The target was a DUF4019 domain-containing protein from Lysobacter, and the sequence used may represent just one domain of it.

Target sequence: MPGMNISHDAVPHVAALIRAAFRLLEEIDNGRMLDIWERASESARRMVPPQEVATAIVPFRESQGALVSRDWVGARRDPAEPQYLRLTFQSRFAGWVGEEMVTLEQEADGIWRLAGYGVLPADALDA

The site spanned helices bearing Trp37, Met47, Val53, Ile57 and Phe60, strands bearing Arg76, Tyr84, Arg86, Met101, Thr103 and Ala115 through Pro121, and loops that included Glu81 and Leu125. The binder was a 64-residue miniprotein, and each round altered the running best, initially the starting design. Every structure described here, and every gain, loss or tie, was a computed estimate rather than a measurement.

Starting design: KKKIAFIGIFRFKGKQIPLIVIIKGPNKKEVDKFLKKLIKEAKKRGVKMSYSEAKKIFKYYFSR

Modelled complex:
Amino acid sequence: MPGMNISHDAVPHVAALIRAAFRLLEEIDNGRMLDIWERASESARRMVPPQEVATAIVPFRESQGALVSRDWVGARRDPAEPQYLRLTFQSRFAGWVGEEMVTLEQEADGIWRLAGYGVLPADALDA
Amino acid sequence: KKKIAFIGIFRFKGKQIPLIVIIKGPNKKEVDKFLKKLIKEAKKRGVKMSYSEAKKIFKYYFSR
Repeated sequence: MPGMNISHDAVPHVAALIRAAFRLLEEIDNGRMLDIWERASESARRMVPPQEVATAIVPFRESQGALVSRDWVGARRDPAEPQYLRLTFQSRFAGWVGEEMVTLEQEADGIWRLAGYGVLPADALDA
Repeated sequence: KKKIAFIGIFRFKGKQIPLIVIIKGPNKKEVDKFLKKLIKEAKKRGVKMSYSEAKKIFKYYFSR
């Protein structure tokens, strides 16, 4: 699906990567996590097999319920690891509010591909 | 009920360290499980990661 990768002809900007992450999250909302994981970075696909995604992450996301709203709230990039970009979203689901995280990895071809996904309840770190 | 889920690749000291983890809640015991699993995956790839370094990675991902 062409919406998951940034074109190599464009210098990646944070705004374009945020839009790409929203498209990835929409695919996850629509139950297509495995489809987008097949197009994740080579390292992610090799090191985390689809069976583990299917067994753990897909049922977990389904258990969160329908998306109500999602706002981008942050981007972080460690200068020591410039090929990684962490995007954070505040997300409301049918029964709770939490943060979603999307990690993108720029591969040797210059394309930023999915390398991580996480979901945390909003109150996960209050203790 | 409120689980933490994460799947992805960390880069640390030039190595790619995979992590897939679901923990049962945001408490000290469950965070410790997260950190120990991260350290274990790093060790498998020949990278020493201290508990302190693992905590920094955790805070980077799970704090504002």

Round 1 made the substitution Ile4Thr in the binder's first strand. The starting design had no reliably placed pose, so none of its residues had contacts that could be trusted. The variant was expected to bind about as well as before and was set aside. Thr4 rested against the target's Leu120 and Pro121, but this brought no evident advantage.

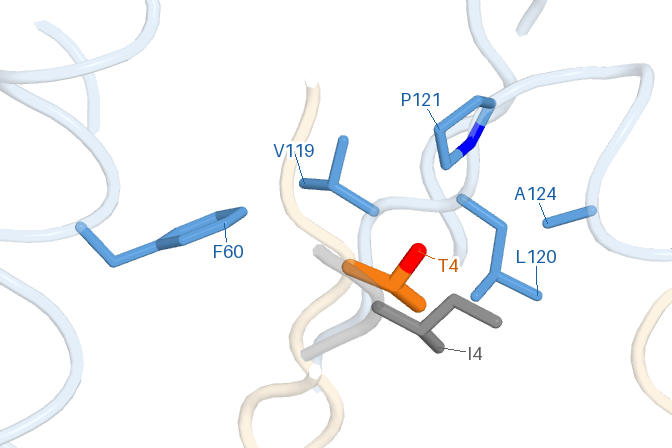
Ile4Thr near the target's Leu120 and Pro121, with the old side chain gray, the new one orange and target residues blue. Dashes in these pictures mark polar contacts in a single prediction; a bond that most other predictions lack is treated as absent in the text.

Round 2 tried Ile7Lys, further along the same strand, where the isoleucine had no established partner. The result was expected to be a weaker binder. Its pose remained uncertain, so any cost of putting a charge in place of a hydrophobic side chain could not be traced to a contact.

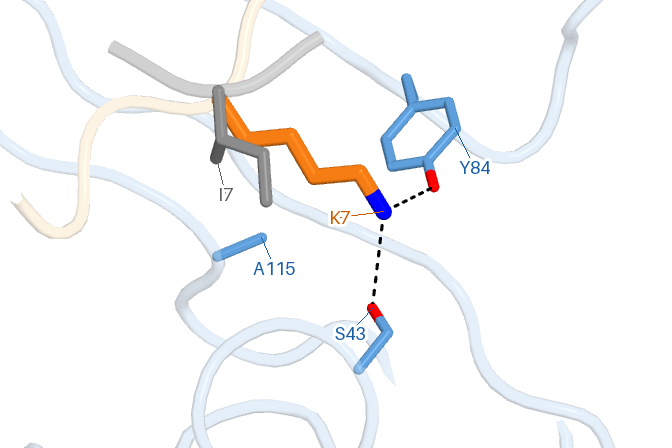
Ile7Lys near the target's Ser43, Tyr84 and Ala115, with the old binder laid onto the new pose.

Round 3 combined Lys13Tyr and Ser63Phe, both in loops, with Tyr60Lys in the binder's second helix. None of the old residues had known contacts. Together they gave what was expected to be a weaker binder, again without a dependable pose, and the loss could not be assigned to any one of them.

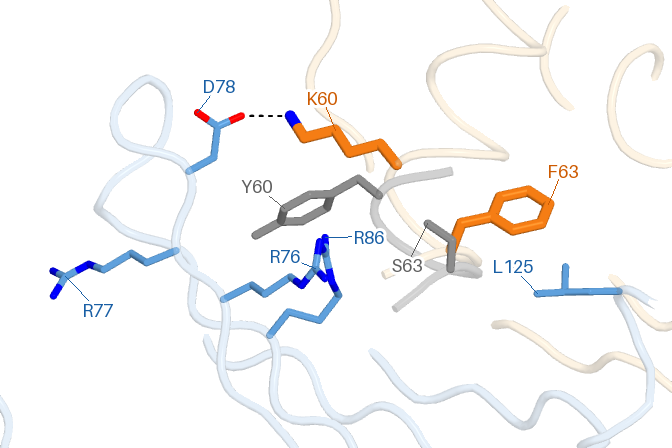
Tyr60Lys and Ser63Phe, with the target's Arg76, Asp78, Arg86 and Leu125.

In round 4, Ala5Trp put a large ring on the first strand in place of a methyl group with no defined contacts. A weaker binder was expected. The tryptophan could not be placed reliably either, which left the decline unexplained.

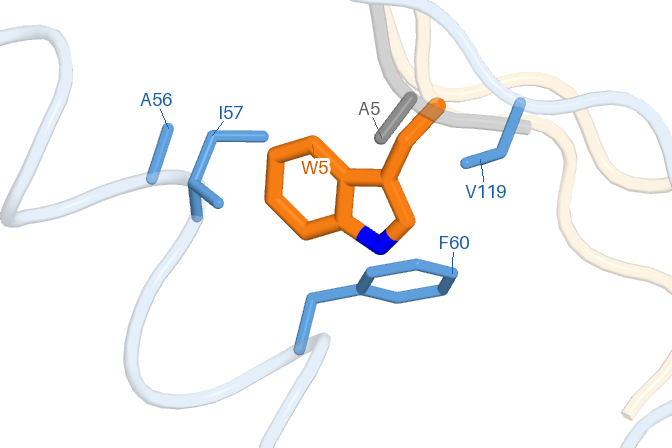
Ala5Trp, with the target's Ala56, Ile57, Phe60 and Val119.

Round 5 reversed the charge of the binder's C-terminal residue, which had no assigned partner, through Arg64Glu. Predicted binding was essentially unchanged, and the substitution was not kept. Glu64 did form a salt bridge with the target's Arg76, but an ion pair at a flexible chain end may be worth little.

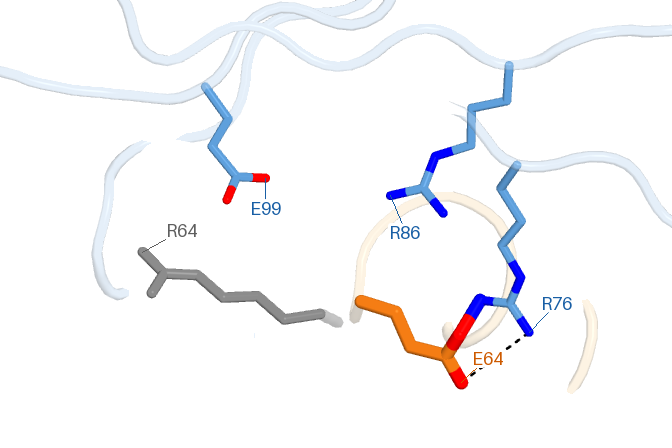
Arg64Glu, with the target's Arg76, Arg86 and Glu99.

Round 6 brought Phe6Pro, Ile7Lys and Phe10Leu into the first strand, all at positions without trustworthy contacts. This variant was expected to be a weaker binder, and its pose stayed unresolved. Ile7Lys had already been unfavorable alone, and proline, lacking a backbone NH, may also have disturbed the strand.

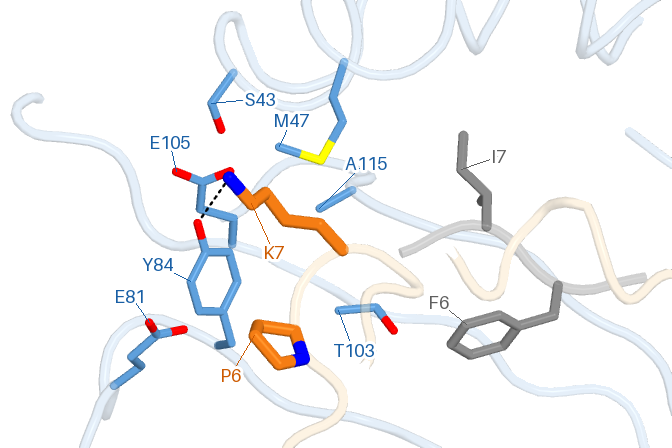
Ile7Lys and Phe6Pro near the target's Tyr84, Thr103 and Ala115, with the old binder laid onto the new pose.

Round 7 added a hydroxyl with Phe10Tyr, at a binder position whose surroundings were undefined. The design was expected to be neither stronger nor weaker as a binder. No reliable pose emerged, and the phenylalanine stayed.

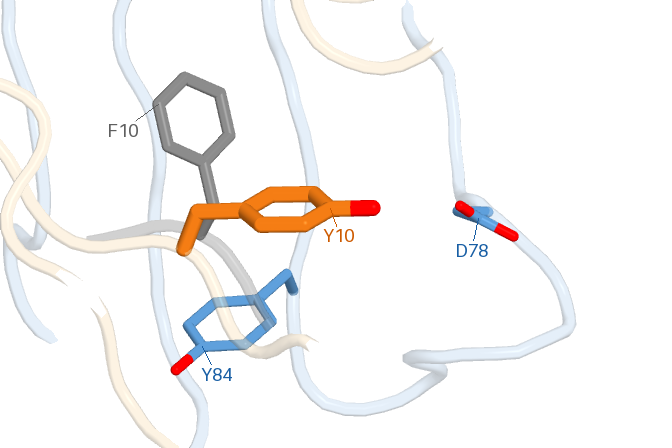
Phe10Tyr, with the target's Asp78 and Tyr84.

Round 8 returned to the binder's unplaced terminal arginine with Arg64Val. Expected binding was again about level, and the variant had no credible pose. Neither reversing nor removing this charge had mattered much, so the starting design remained the running best.

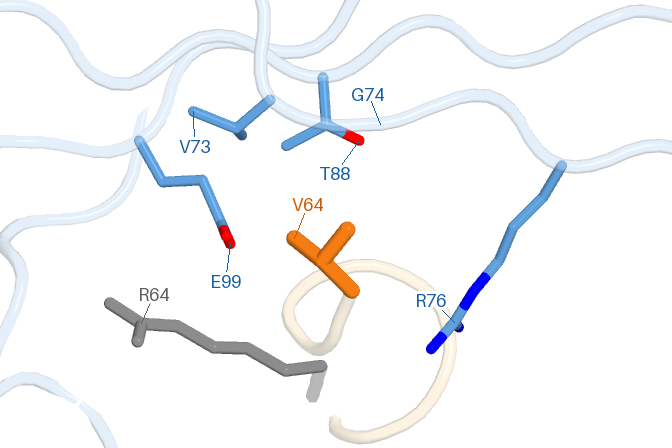
Arg64Val, with the target's Arg76, Thr88 and Glu99.

Round 9 exchanged one basic residue for another with Arg11Lys, in the first strand, where the arginine had no established contacts. The variant was expected to be a stronger binder and became the running best. Lys11 lay against the target's Glu81, and the binder now had a defined pose, its first strand paired through backbone hydrogen bonds with the target's Tyr117 and Val119. The slimmer lysine tip may have fitted better beside the acidic loop, though that local contact hardly explained why the whole pose settled.

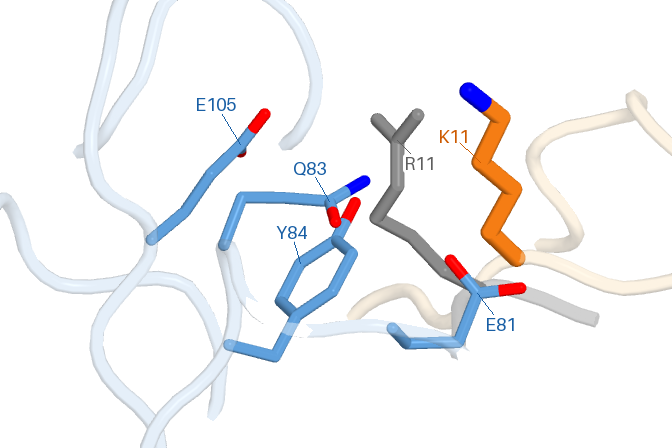
Arg11Lys, with the target's Glu81, Gln83, Tyr84 and Glu105.

Round 10 tested Ile7Met, Pro18Asn and Tyr60Gln. Ile7 had packed against the target's Met33, Trp37, Val53 and Ile57 while pairing with Tyr117, and Pro18, in the second strand, had touched the target's Met47. Tyr60 had leaned on the target's Arg76 and made hydrogen bonds with Asp78 and Arg86. The combination was expected to be a weaker binder and was discarded. The pose became uncertain again, perhaps because several anchors were disturbed at once, including a β-branched residue well suited to a strand.

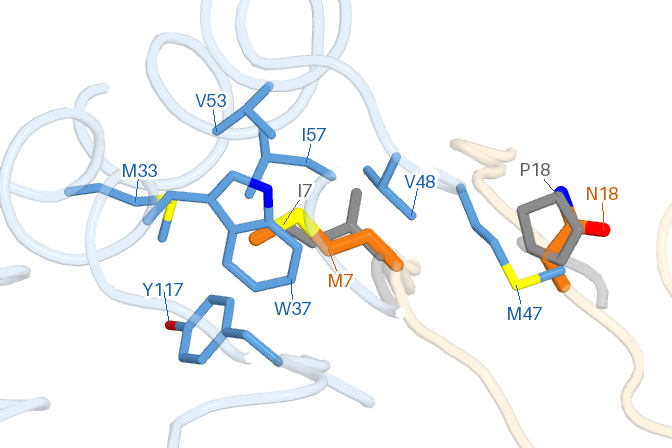
Ile7Met and Pro18Asn, with the target's Trp37, Met47, Val53, Ile57 and Tyr117.

Round 11 paired Ala5Tyr with Ile7Val. Ala5 had touched the target's Phe60 and paired with Val119, while Ile7 occupied the hydrophobic patch around Trp37. The pair was expected to make a stronger binder, and both were carried forward. Tyr5 packed on the target's Ile57, Phe60 and Val119, and Val7 kept Trp37, Val53 and Ile57 but gave up Met33. Backbone pairing survived at both positions. Elsewhere, the binder's Ile4 reached Leu125, while its Ile22 left Phe60 and its Tyr61 left Met101.

A larger residue beside a smaller one may have filled the surface more evenly, but neither was tested alone. Bulk at position 5 was no guarantee, since tryptophan there had fared worse in the starting design.

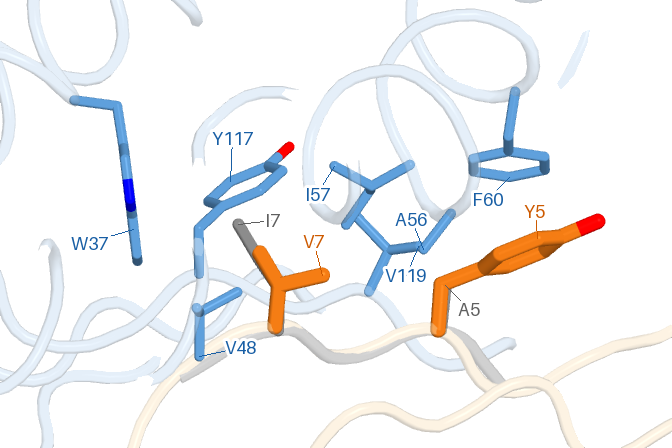
Ile7Val and Ala5Tyr, with the target's Trp37, Ile57, Phe60, Tyr117 and Val119.

Round 12 introduced Pro26Phe and Tyr60Arg. The binder's loop residue Pro26 had rested on the target's Ala124 and Leu125, and Tyr60 had packed and hydrogen-bonded among the target's Arg76, Asp78 and Arg86. This design was expected to be a much weaker binder. Phe26 retained only Ala124, Arg60 merely grazed the two arginines, and the binder's Ile4 lost Leu125. Repulsion between like charges was a plausible cause, although the loop substitution could have shared the blame.

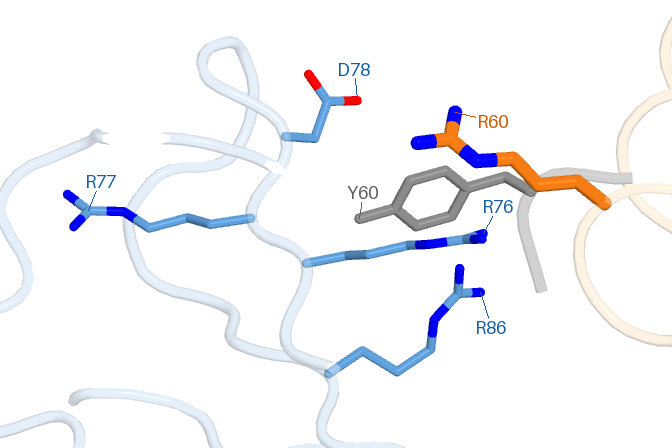
Tyr60Arg, with the target's Arg76, Arg77, Asp78 and Arg86.

Round 13 made Tyr60Asp alone, replacing the same ring that lay among the target's Arg76, Asp78 and Arg86. A stronger binder was expected, and it took over as the running best. Asp60 formed salt bridges with Arg76 and Arg86. The binder's Tyr61 regained Met101 and its Lys3 replaced Lys2 against Pro121, while its Ile4 and Phe58 lost Leu125. Charge complementarity probably drove the gain, a reading consistent with the poorer showing of the combinations that put lysine, glutamine or arginine here.

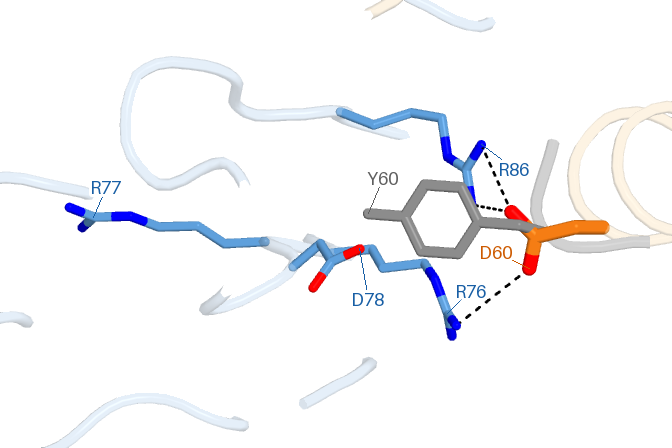
Tyr60Asp, with the target's Arg76, Arg77, Asp78 and Arg86.

Round 14 combined Lys1Ser, Phe6Tyr and Ile22Asp. Lys1 had only brushed the target's Asp123 and Ala124, Phe6 had lain across Met101, Gly116, Tyr117 and Gly118, and Ile22, in the second strand, had packed on Ala56. The new design was expected to be a stronger binder, and all three were retained. Tyr6 preserved the ring's packing and added a hydrogen bond to the target's Thr103, whereas Ser1 scarcely met Pro121 and Asp22 scarcely met Ala56. The binder's Lys3 moved from Pro121 to Phe60, its Tyr5 gained Ala56, its Val7 gained Val48, and its Tyr61 lost Met101. The hydroxyl offered the simplest explanation, but its share was not isolated.

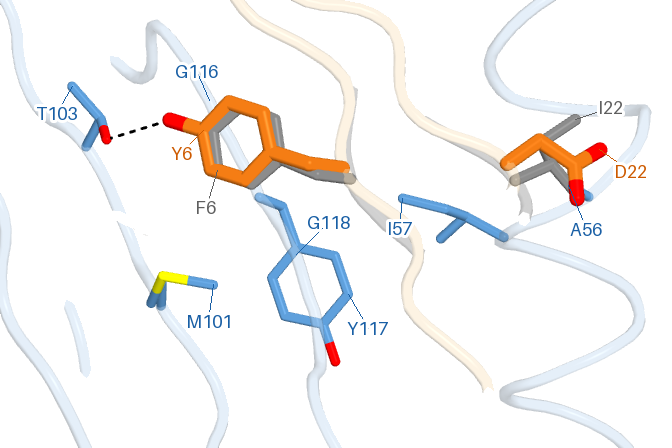
Phe6Tyr and Ile22Asp, with the target's Ala56, Met101, Thr103 and Gly116 through Gly118.

Round 15 tried Tyr6Phe, Pro18Ala and Tyr61Phe. Tyr6 had held the hydrogen bond to the target's Thr103, Pro18 had touched Met47, and Tyr61 had packed on Arg86. The outcome was expected to be a weaker binder, so none was kept. Each new residue retained its packing partners, but the Thr103 bond vanished and the binder's Lys3 lost Phe60. This supported a role for the Tyr6 hydroxyl without excluding costs from the other two substitutions.

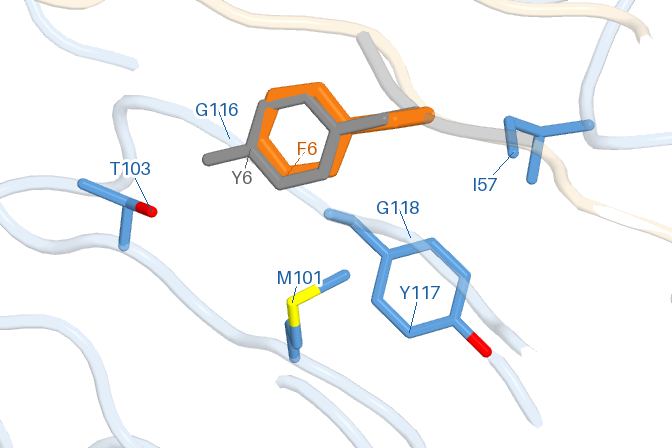
Tyr6Phe, with the target's Met101, Thr103 and Gly116 through Gly118.

Round 16 examined Tyr61Met, in the second helix, where the tyrosine had rested on the target's Arg86. The methionine variant was expected to be a weaker binder. Met61 still reached Arg86, but the binder's Lys3 lost Phe60 and its Tyr5 lost Ala56 and Val119 as packing partners. A flat tyrosine ring may have supported the arginine, and with it the wider pose, better than a flexible chain did.

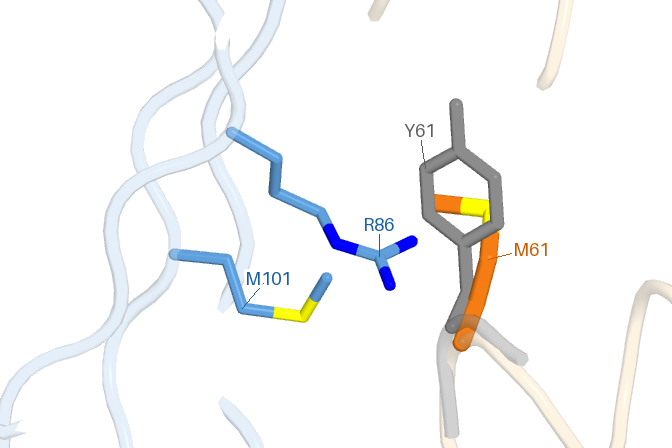
Tyr61Met, with the target's Arg86 and Met101.

Round 17 made Gly25Arg in a binder loop, where the glycine had no persistent contact with the target. The variant was expected to be a comparable binder and was not adopted. Arg25 found no lasting partner either, which probably explained the indifference.

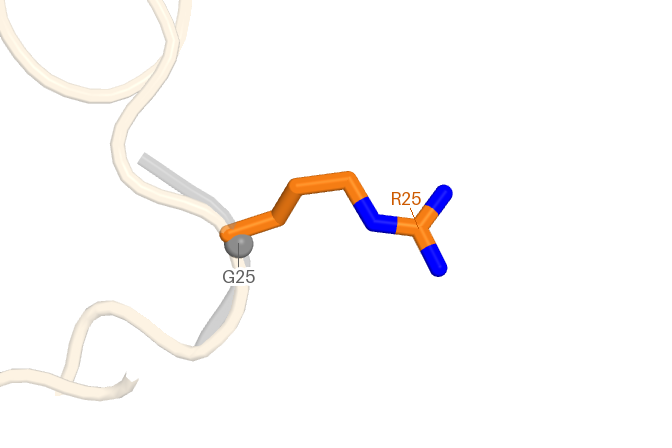
Gly25Arg, with no target residue close enough to be drawn.

The overall best was the design from round 14, carrying Lys1Ser, Ala5Tyr, Phe6Tyr, Ile7Val, Arg11Lys, Ile22Asp and Tyr60Asp. It was expected to be a far stronger binder than the starting design, and its interface was predicted with confidence.

Final design: SKKIYYVGIFKFKGKQIPLIVDIKGPNKKEVDKFLKKLIKEAKKRGVKMSYSEAKKIFKDYFSR

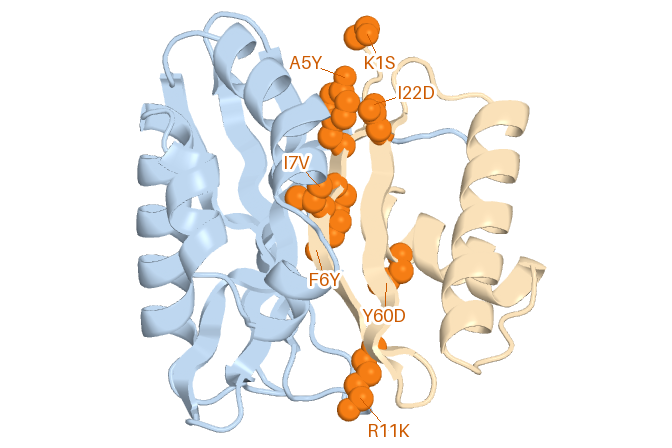
The whole final complex, with the target pale blue, the binder pale orange and side chains that differ from the start as orange spheres.

The predictions favored a binder that extended the target's sheet, with binder positions 5, 7 and 9 pairing backbone to backbone with the target's Val119, Tyr117 and Ala115. One face of that strand carried largely hydrophobic side chains toward the target's helices: Tyr5 against Ile57 and Phe60, a β-branched Val7 against Trp37, Val48 and Val53, and Ile9 against Ala44 and Met47. On the other face, tyrosine suited position 6, covering the target's Gly116 and Gly118, where the absence of side chains left room for a ring, and reaching Thr103 with its hydroxyl. Lysine was preferred to arginine at position 11, beside the target's Glu81 and Tyr84.

Around this core, the binder's Gln16 hydrogen-bonded to the target's Ser43 and Tyr84, its Pro18 covered Met47, and its Ile4, Pro26 and Phe58 met Leu125 in the final model. On the second helix, the predictions favored aspartate at position 60, facing the target's Arg76 and Arg86, and tyrosine over methionine at 61. They argued against lysine at 7 and, on evidence from combined substitutions only, against proline at 6 and positive charge at 60. The substitutions tried at binder positions 25 and 64 made little predicted difference, even though Arg64 formed a salt bridge with the target's Glu99 in the final model.